The target is a nucleoside triphosphate pyrophosphatase from Campylobacterota.

Target sequence: MLLLCSGSKTRAHLLKKYGINFIQKSCDFDEESVKTNDPYEFVTLVSLGKFKKCLECFKNYDIVAADTVVSDGKHILRKAKNKEEAREILLKQSGKEIKIITSMWVLYKEKVYGRVDETIYEFRKFDNNDLEEYLDSDEWQGKAGACMVEGFCKKYIEKVKGYESTAMGLCIEELLKIIGEENVN

Starting minibinder: MSKKVTAEIRVYDEDGDPVAELALIRLVESKEELDRLKEHIAKRFRALEEVAELVSEERKEELEREFGR

Structure prediction before any mutation:
Amino acid sequence: MLLLCSGSKTRAHLLKKYGINFIQKSCDFDEESVKTNDPYEFVTLVSLGKFKKCLECFKNYDIVAADTVVSDGKHILRKAKNKEEAREILLKQSGKEIKIITSMWVLYKEKVYGRVDETIYEFRKFDNNDLEEYLDSDEWQGKAGACMVEGFCKKYIEKVKGYESTAMGLCIEELLKIIGEENVN
Amino acid sequence: MSKKVTAEIRVYDEDGDPVAELALIRLVESKEELDRLKEHIAKRFRALEEVAELVSEERKEELEREFGR
Repeated sequence: MLLLCSGSKTRAHLLKKYGINFIQKSCDFDEESVKTNDPYEFVTLVSLGKFKKCLECFKNYDIVAADTVVSDGKHILRKAKNKEEAREILLKQSGKEIKIITSMWVLYKEKVYGRVDETIYEFRKFDNNDLEEYLDSDEWQGKAGACMVEGFCKKYIEKVKGYESTAMGLCIEELLKIIGEENVN
Repeated sequence: MSKKVTAEIRVYDEDGDPVAELALIRLVESKEELDRLKEHIAKRFRALEEVAELVSEERKEELEREFGR
């Protein structure tokens, strides 16, 4: 039985969409204990910390744990604290290439698998009026990089390289290689 | 012209059995991206110490189950 060790509704939806049988539980990991600002190192260490914590909390499961960051390739684009910060973060993405980087750790049949993959979005330059209307809304709040690819940013996507599943929080294509078709409904 | 590159690290126990498999998957379109991948492979080695420790703990627990009966 595969345990999704995450409170994420999006990750649970992904497993359901691909017909993977699972149960969902979570066990808190202090992400603030990870001090690096490098997006690849951060996502690797946070996902590993979640994975190790989950192994402590839940015995006798195959386990999937993950973490996802939005990045410009050098910096992590975090959630904005206010409108001015949201504008700044969004302008860093306007007309630029943005990476969504997911690190996934899996315990399957007593073997450990780690996967780090990314999906790259190339955005057109944001229209200034559209941006200001968005900033006047509440929709940027609580979102890494101040927008989601299914929301405001969607209409500005010029090119996508990589898997949508990776961008949504799990390396599903890699997970399917690990667990095989016998675990797919 | 982009290439999807996978760097893999495989870990074996003392009996030669594979116990862990790590992969970094990256789209590489330039020398700068290749240089970043090299850097991230090196940083992933810091995670290897934690993986080795985890695998060693599982191996120790396995042995305790075998002899603890």

All structures and binding outcomes described here are computed predictions, and none has been measured.

## Step 1: Val19 to Ala

Val19, on the binder's second strand, makes a backbone hydrogen bond with target Val112. What happens when it shrinks to Ala?

The mutant ranks higher and becomes the working design. The backbone bond survives. Elsewhere, binder Leu24 gains packing against target Val116, while binder Arg26 and Arg44 lose polar contacts. These shifts do not clearly explain the gain.

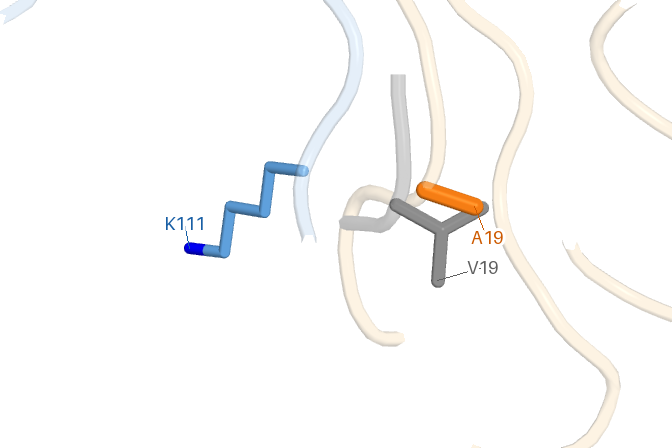
Val19 to Ala near target Lys111, with the old side chain gray, the new one orange and target residues blue. Here and below, any dashes link polar atoms that lie close in one sampled model; some don't hold up in repeat predictions, and the text doesn't count them.

## Step 2: Glu50 to Val

On the binder's helix, Glu50 rests against target Leu48 and forms a salt bridge with target Lys52. Can Val take its place?

The design ranks far lower, and Glu stays. No reliable pose emerges, but losing the charge that pairs with the lysine is a plausible cause, and Val is also a poor helix former.

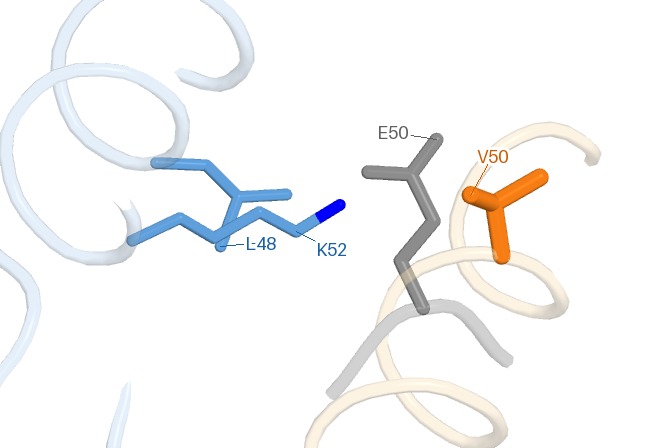
Glu50 to Val, with target Leu48 and Lys52.

## Step 3: Leu22 to Ile, Ala23 to Glu

In the binder's second strand, Leu22 touches target Trp105 and Gly114, while Ala23 bonds to the backbone of target Gly114 and Val116 and lies against Arg115. How do Ile and Glu, respectively, fare here?

The pair underperforms in silico and is dropped. The complex cannot be modelled with confidence. Either new shape might disturb the close pairing of binder and target strands.

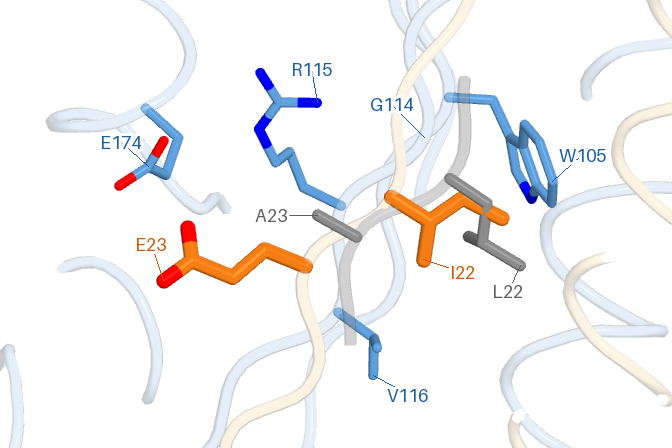
Leu22 to Ile and Ala23 to Glu, with target Trp105, Gly114, Arg115 and Val116.

## Step 4: Glu50 to Tyr

What if binder Glu50, the partner of target Leu48 and Lys52, becomes an aromatic Tyr?

The result is inferior by the score, so Glu remains. Tyr only grazes target Leu45, Leu48 and Lys52, and binder Leu54 loses contact with target Leu55. The ring apparently offers too little packing to repay the lost salt bridge.

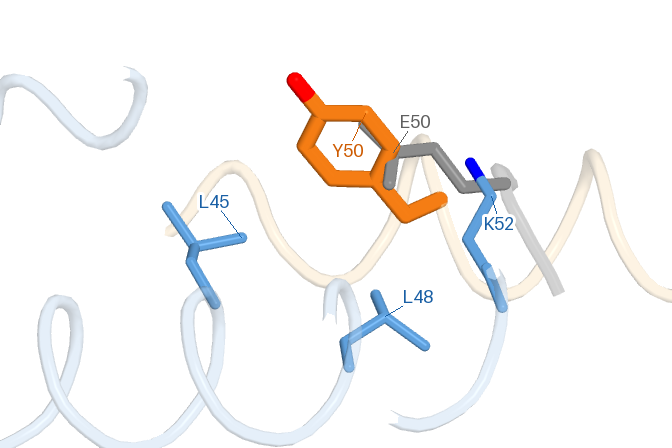
Glu50 to Tyr, with target Leu45, Leu48 and Lys52.

## Step 5: Lys4 to Tyr

Lys4, on the binder's first strand, lies just within reach of target Asp117 and Tyr163. Does changing it to Tyr matter?

The mutant ranks far lower and is discarded. With no trustworthy pose the reason is uncertain, but a positive charge near the target's aspartate may matter even without close contact.

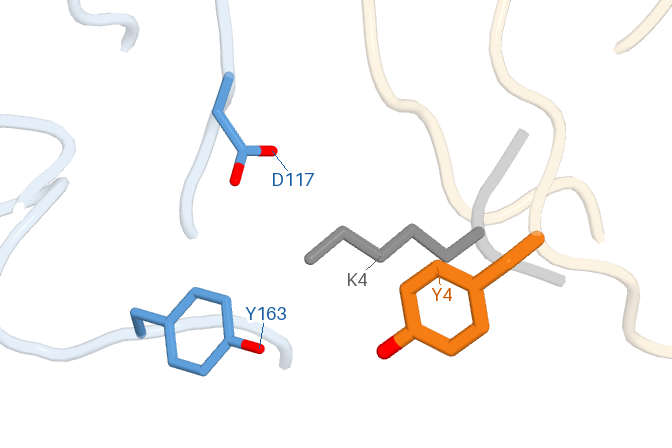
Lys4 to Tyr, with target Asp117 and Tyr163.

## Step 6: Ala23 to Gly, Arg26 to Met

Binder Ala23 pairs with the target strand beside Arg115, and binder Arg26 leans on target Tyr40. What follows when they become Gly and Met?

This version is far inferior by the score and is set aside. Its placement on the target is unresolved. Gly may loosen the pairing strand, though the loss of Arg could also contribute.

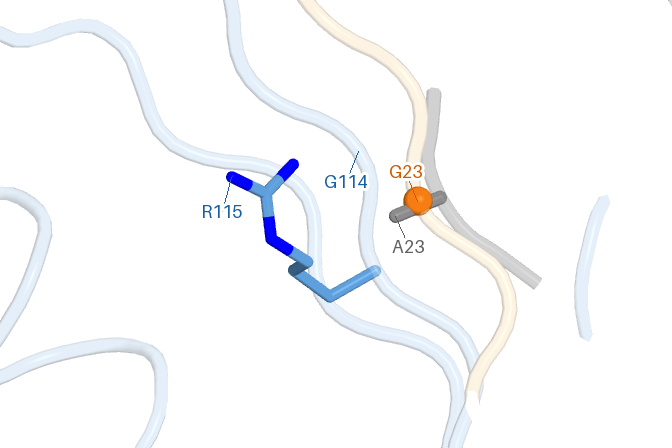
Ala23 to Gly, with target Gly114 and Arg115.

## Step 7: Glu50 to Asp

Binder Glu50 reaches both Leu48 and Lys52 on the target. How does Asp, one carbon shorter, compare?

It ranks about level, and the working design keeps Glu. Asp retains the salt bridge but gives up target Leu48, which binder Val51 now touches. Beside the Val and Tyr results, this suggests that negative charge matters more here than length.

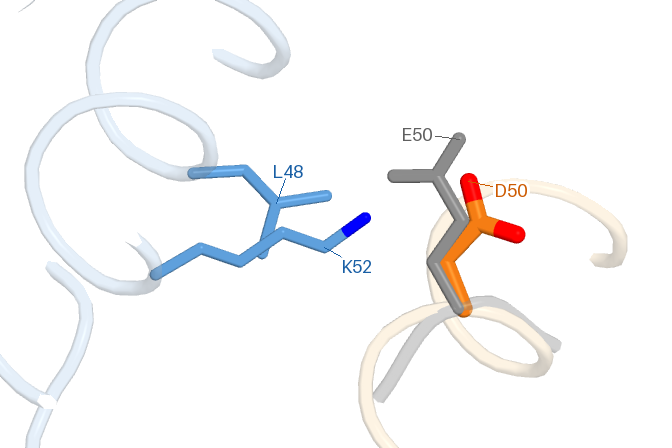
Glu50 to Asp, with target Leu48 and Lys52.

## Step 8: Ala23 to Glu, Ala47 to Gly

Binder Ala23 sits against target Arg115 within the strand pairing, while Ala47 on the binder's helix brushes target Thr44, Leu45, Leu48 and Trp105. What do Glu at 23 and Gly at 47 do together?

They underperform heavily in silico and are not kept. There is no dependable pose to inspect. Gly may destabilize the helix, and Glu may fit poorly despite the nearby arginine, but neither is tested alone.

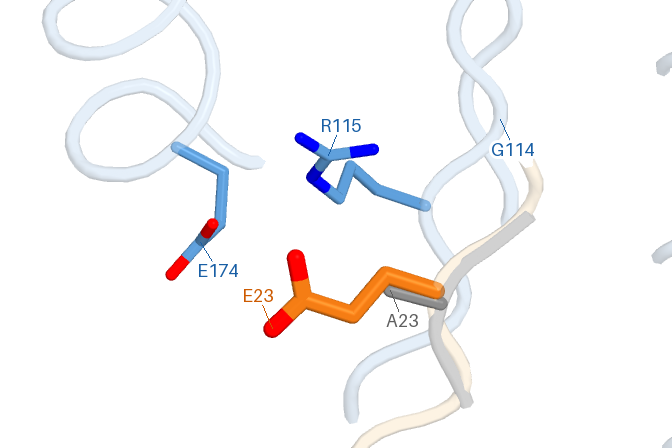
Ala23 to Glu, with target Gly114, Arg115 and Glu174.

## Step 9: Leu27 to Tyr

Late in the binder's second strand, Leu27 makes a backbone hydrogen bond to target Glu118 and touches target Ile120 and Lys161. How does Tyr do in this spot?

Tyr outperforms Leu in silico and joins the working design. It preserves those contacts and adds packing against target Glu118 and Gly162. The broad ring probably covers more of this surface than Leu can.

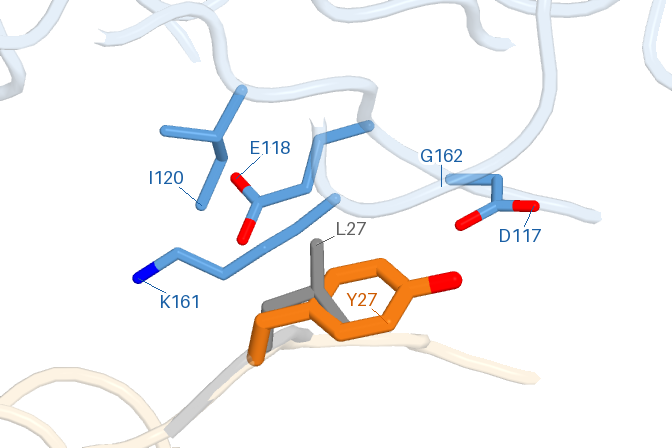
Leu27 to Tyr, with target Glu118, Ile120, Lys161 and Gly162.

## Step 10: Tyr27 to Asn, Arg36 to Trp

Binder Tyr27 now spans target Glu118, Ile120, Lys161 and Gly162, and the binder's helical Arg36 bonds to the backbone of target Gly73. What comes of making them Asn and Trp?

The design ranks far lower, and both mutations are dropped. Trp finds target Tyr40, but Asn hardly reaches the patch the ring covered, and the backbone bond to target Glu118 disappears. Uncovering that patch is a likely cost, although Trp may share the blame.

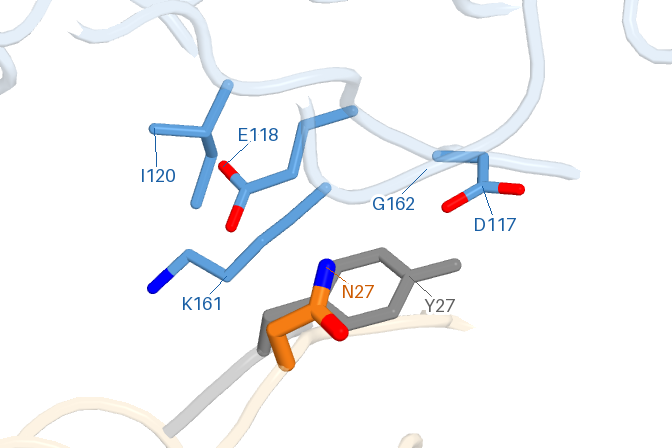
Tyr27 to Asn, with target Glu118, Ile120, Lys161 and Gly162.

## Step 11: Ile25 to Arg, Arg44 to Gln

Binder Ile25 pairs with the backbone of target Val116 and lies against Asp117 and Glu174, while binder Arg44 touches target Thr44. Do Arg at 25 and Gln at 44 shift the ranking?

It is essentially unchanged, so the working design stands. The new Arg forms salt bridges with both acids but also approaches the positive target Lys177, and Gln scarcely meets the threonine. Gains and losses may cancel.

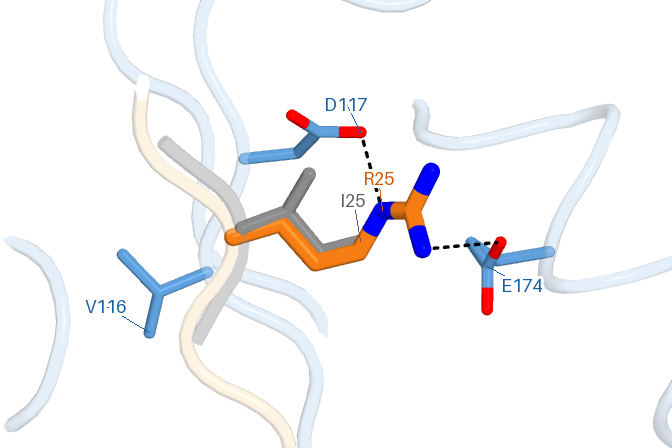
Ile25 to Arg, with target Val116, Asp117 and Glu174.

## Step 12: Glu29 to Tyr

In a binder loop, Glu29 forms a salt bridge with target Lys161 but sits near the like charges of target Glu97 and Glu122. What does a neutral Tyr bring?

The mutant is far inferior by the score, and Glu is retained. Tyr hydrogen-bonds to target Glu97 and Lys161 and packs against Glu97 and Ile120, while binder Leu24 loses target Val116. The salt bridge may be worth more than these new contacts and the relief from repulsion.

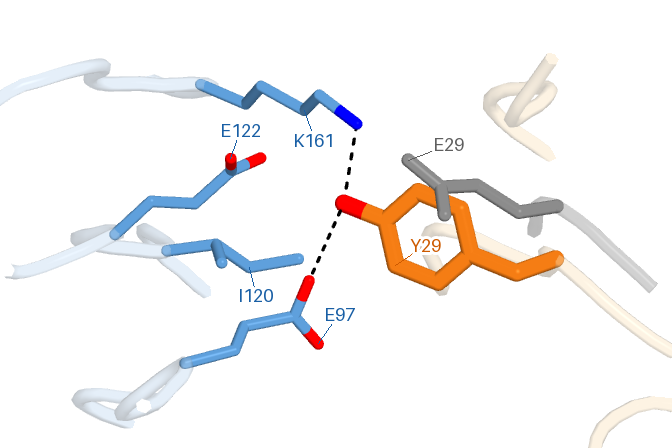
Glu29 to Tyr, with target Glu97, Ile120, Glu122 and Lys161.

## Step 13: Lys4 to Arg, Ile25 to Phe

Binder Lys4 now only skims target Tyr163, and binder Ile25 rests on target Asp117 and Glu174. What happens with Arg at 4 and Phe at 25?

The pair ranks far higher and is carried forward. Arg forms a salt bridge with target Asp117, while Phe keeps the contacts of Ile and adds target Arg115. Charge pairing and a ring laid against arginine could both help, and their shares cannot be separated.

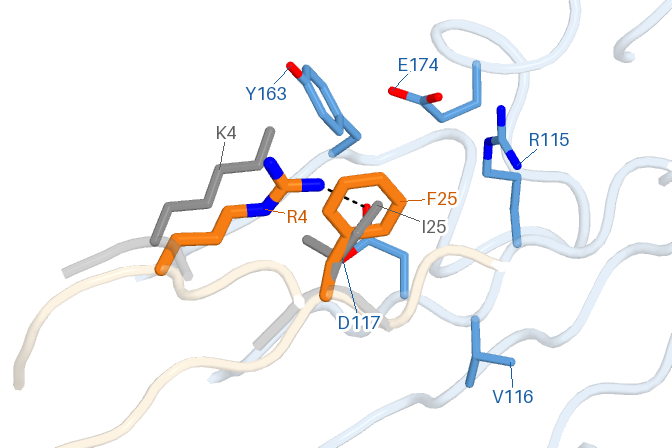
Lys4 to Arg and Ile25 to Phe, with target Arg115, Asp117, Tyr163 and Glu174.

## Step 14: Leu24 to Met, Val51 to Ile

Binder Leu24 contacts target Val116, and Val51 on the binder's helix nestles among target Leu48, Phe51 and Val112. How do Met and Ile, respectively, compare?

They underperform in silico, leaving the working design as it is. Met keeps the same partner and Ile adds target Trp105, but binder Leu48 loses that tryptophan, and binder His40 and Arg44 lose polar contacts. The bulkier Ile may nudge the helix out of position.

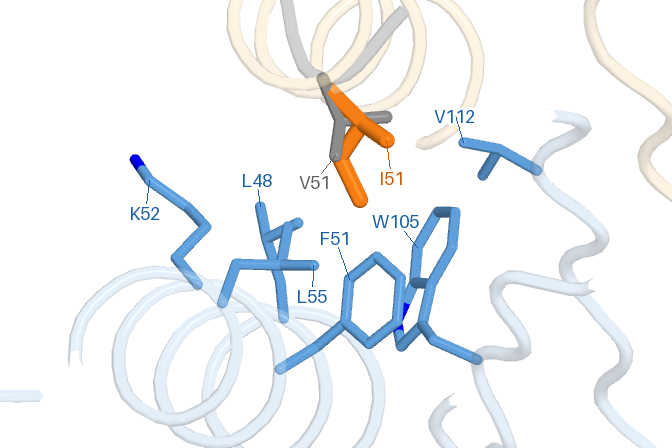
Val51 to Ile, with target Leu48, Phe51, Trp105 and Val112.

## Step 15: Glu21 to Thr, Leu24 to Trp

Binder Glu21 bonds to the backbone of target Val112 and Gly114, touches Tyr113 and forms a salt bridge with Arg115. What if it becomes Thr while binder Leu24, against target Val116, becomes Trp?

The combination ranks lower and is not adopted. Thr keeps the backbone pairing but loses target Tyr113 and trades the salt bridge for a hydrogen bond. Trp finds no new partner, so it probably does little to compensate.

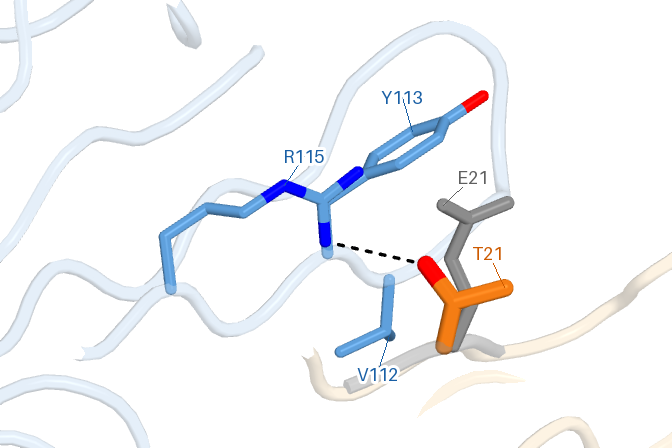
Glu21 to Thr, with target Val112, Tyr113 and Arg115.

## Step 16: Pro18 to Val, Leu24 to Met

Pro18, in a binder loop, makes glancing contact with target Lys111, and binder Leu24 sits on target Val116. What is the effect of Val at 18 with Met at 24?

This pair is superior by the score and enters the working design. Both positions keep their partners, while binder Arg36 and His40 gain polar contacts with target Asp38. A subtle backbone adjustment is possible, but the local contacts offer no explanation. Met also appears in the lower-ranked pair of step 14, so it cannot be credited alone.

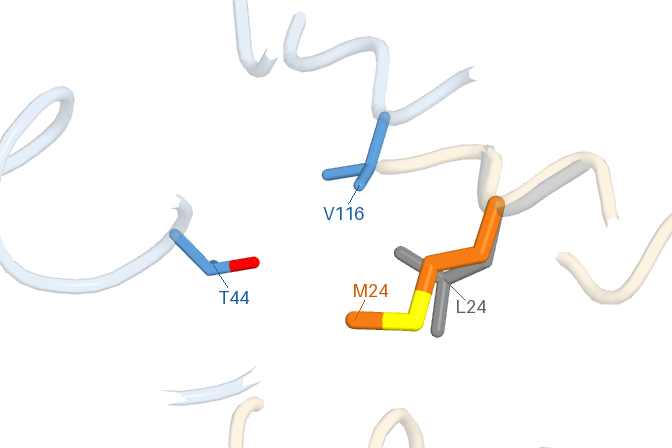
Leu24 to Met, with target Thr44 and Val116.

## Step 17: Ala23 to Tyr, Arg44 to Lys

Binder Ala23 pairs with the target strand and touches Arg115, while binder Arg44 lies against target Thr44 and Leu45. Where do Tyr at 23 and Lys at 44 leave the design?

It ranks far lower, and neither is kept. Tyr holds the same contacts as Ala, and Lys moves toward target Ser103, Trp105 and Val116. Meanwhile, binder Phe25 loses target Arg115 and binder Leu22 loses target Trp105. Tyr may crowd its neighbor, or Lys may bring charge into a largely nonpolar site.

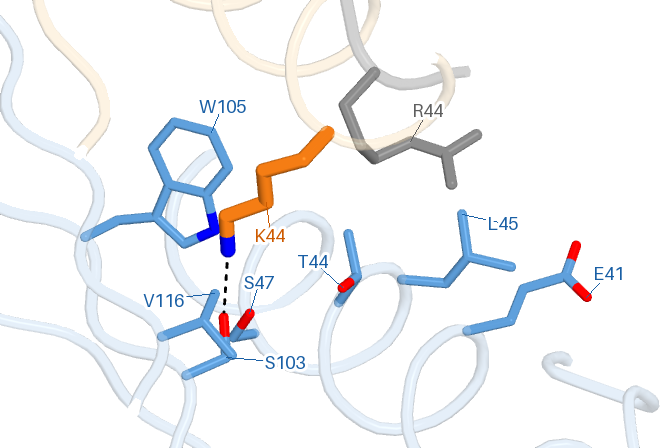
Arg44 to Lys, with target Thr44, Leu45, Ser103, Trp105 and Val116.

## What the predictions favor

The best design is the one from step 16, which ranks far higher than the start and has a confidently predicted interface. It carries Lys4 to Arg, Pro18 to Val, Val19 to Ala, Leu24 to Met, Ile25 to Phe and Leu27 to Tyr.

Final sequence: MSKRVTAEIRVYDEDGDVAAELAMFRYVESKEELDRLKEHIAKRFRALEEVAELVSEERKEELEREFGR

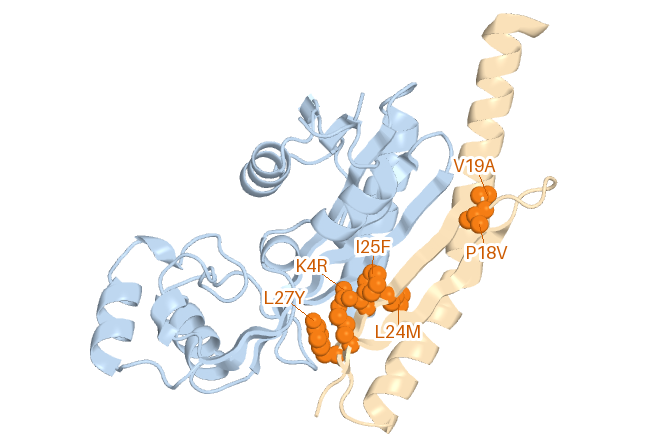
The final complex, with the target pale blue, the binder pale orange and the mutated side chains as orange spheres.

The predictions favor a binder strand that pairs with the target from Val112 to Glu118 through binder positions 19, 21, 23, 25 and 27. Along it, they prefer small Ala at 19 and 23, Glu at 21 facing target Arg115, and aromatic rings at 25 and 27, although Phe25 is tested only alongside Arg4.

Around that strand, they favor complementary charges: binder Arg4 for target Asp117, binder Glu29 for target Lys161, and an acid at binder position 50 for target Lys52. Moderately sized nonpolar residues at binder positions 22, 24, 48 and 51 cover the target surface around Phe51, Trp105 and Val116.

The modelled results argue against removing those charges, even in exchange for extra contacts. With less certainty, because the mutations come in pairs, they also discourage replacing binder Ala23, putting Gly in the strand or helix, using a small polar residue at 27, or enlarging Val51.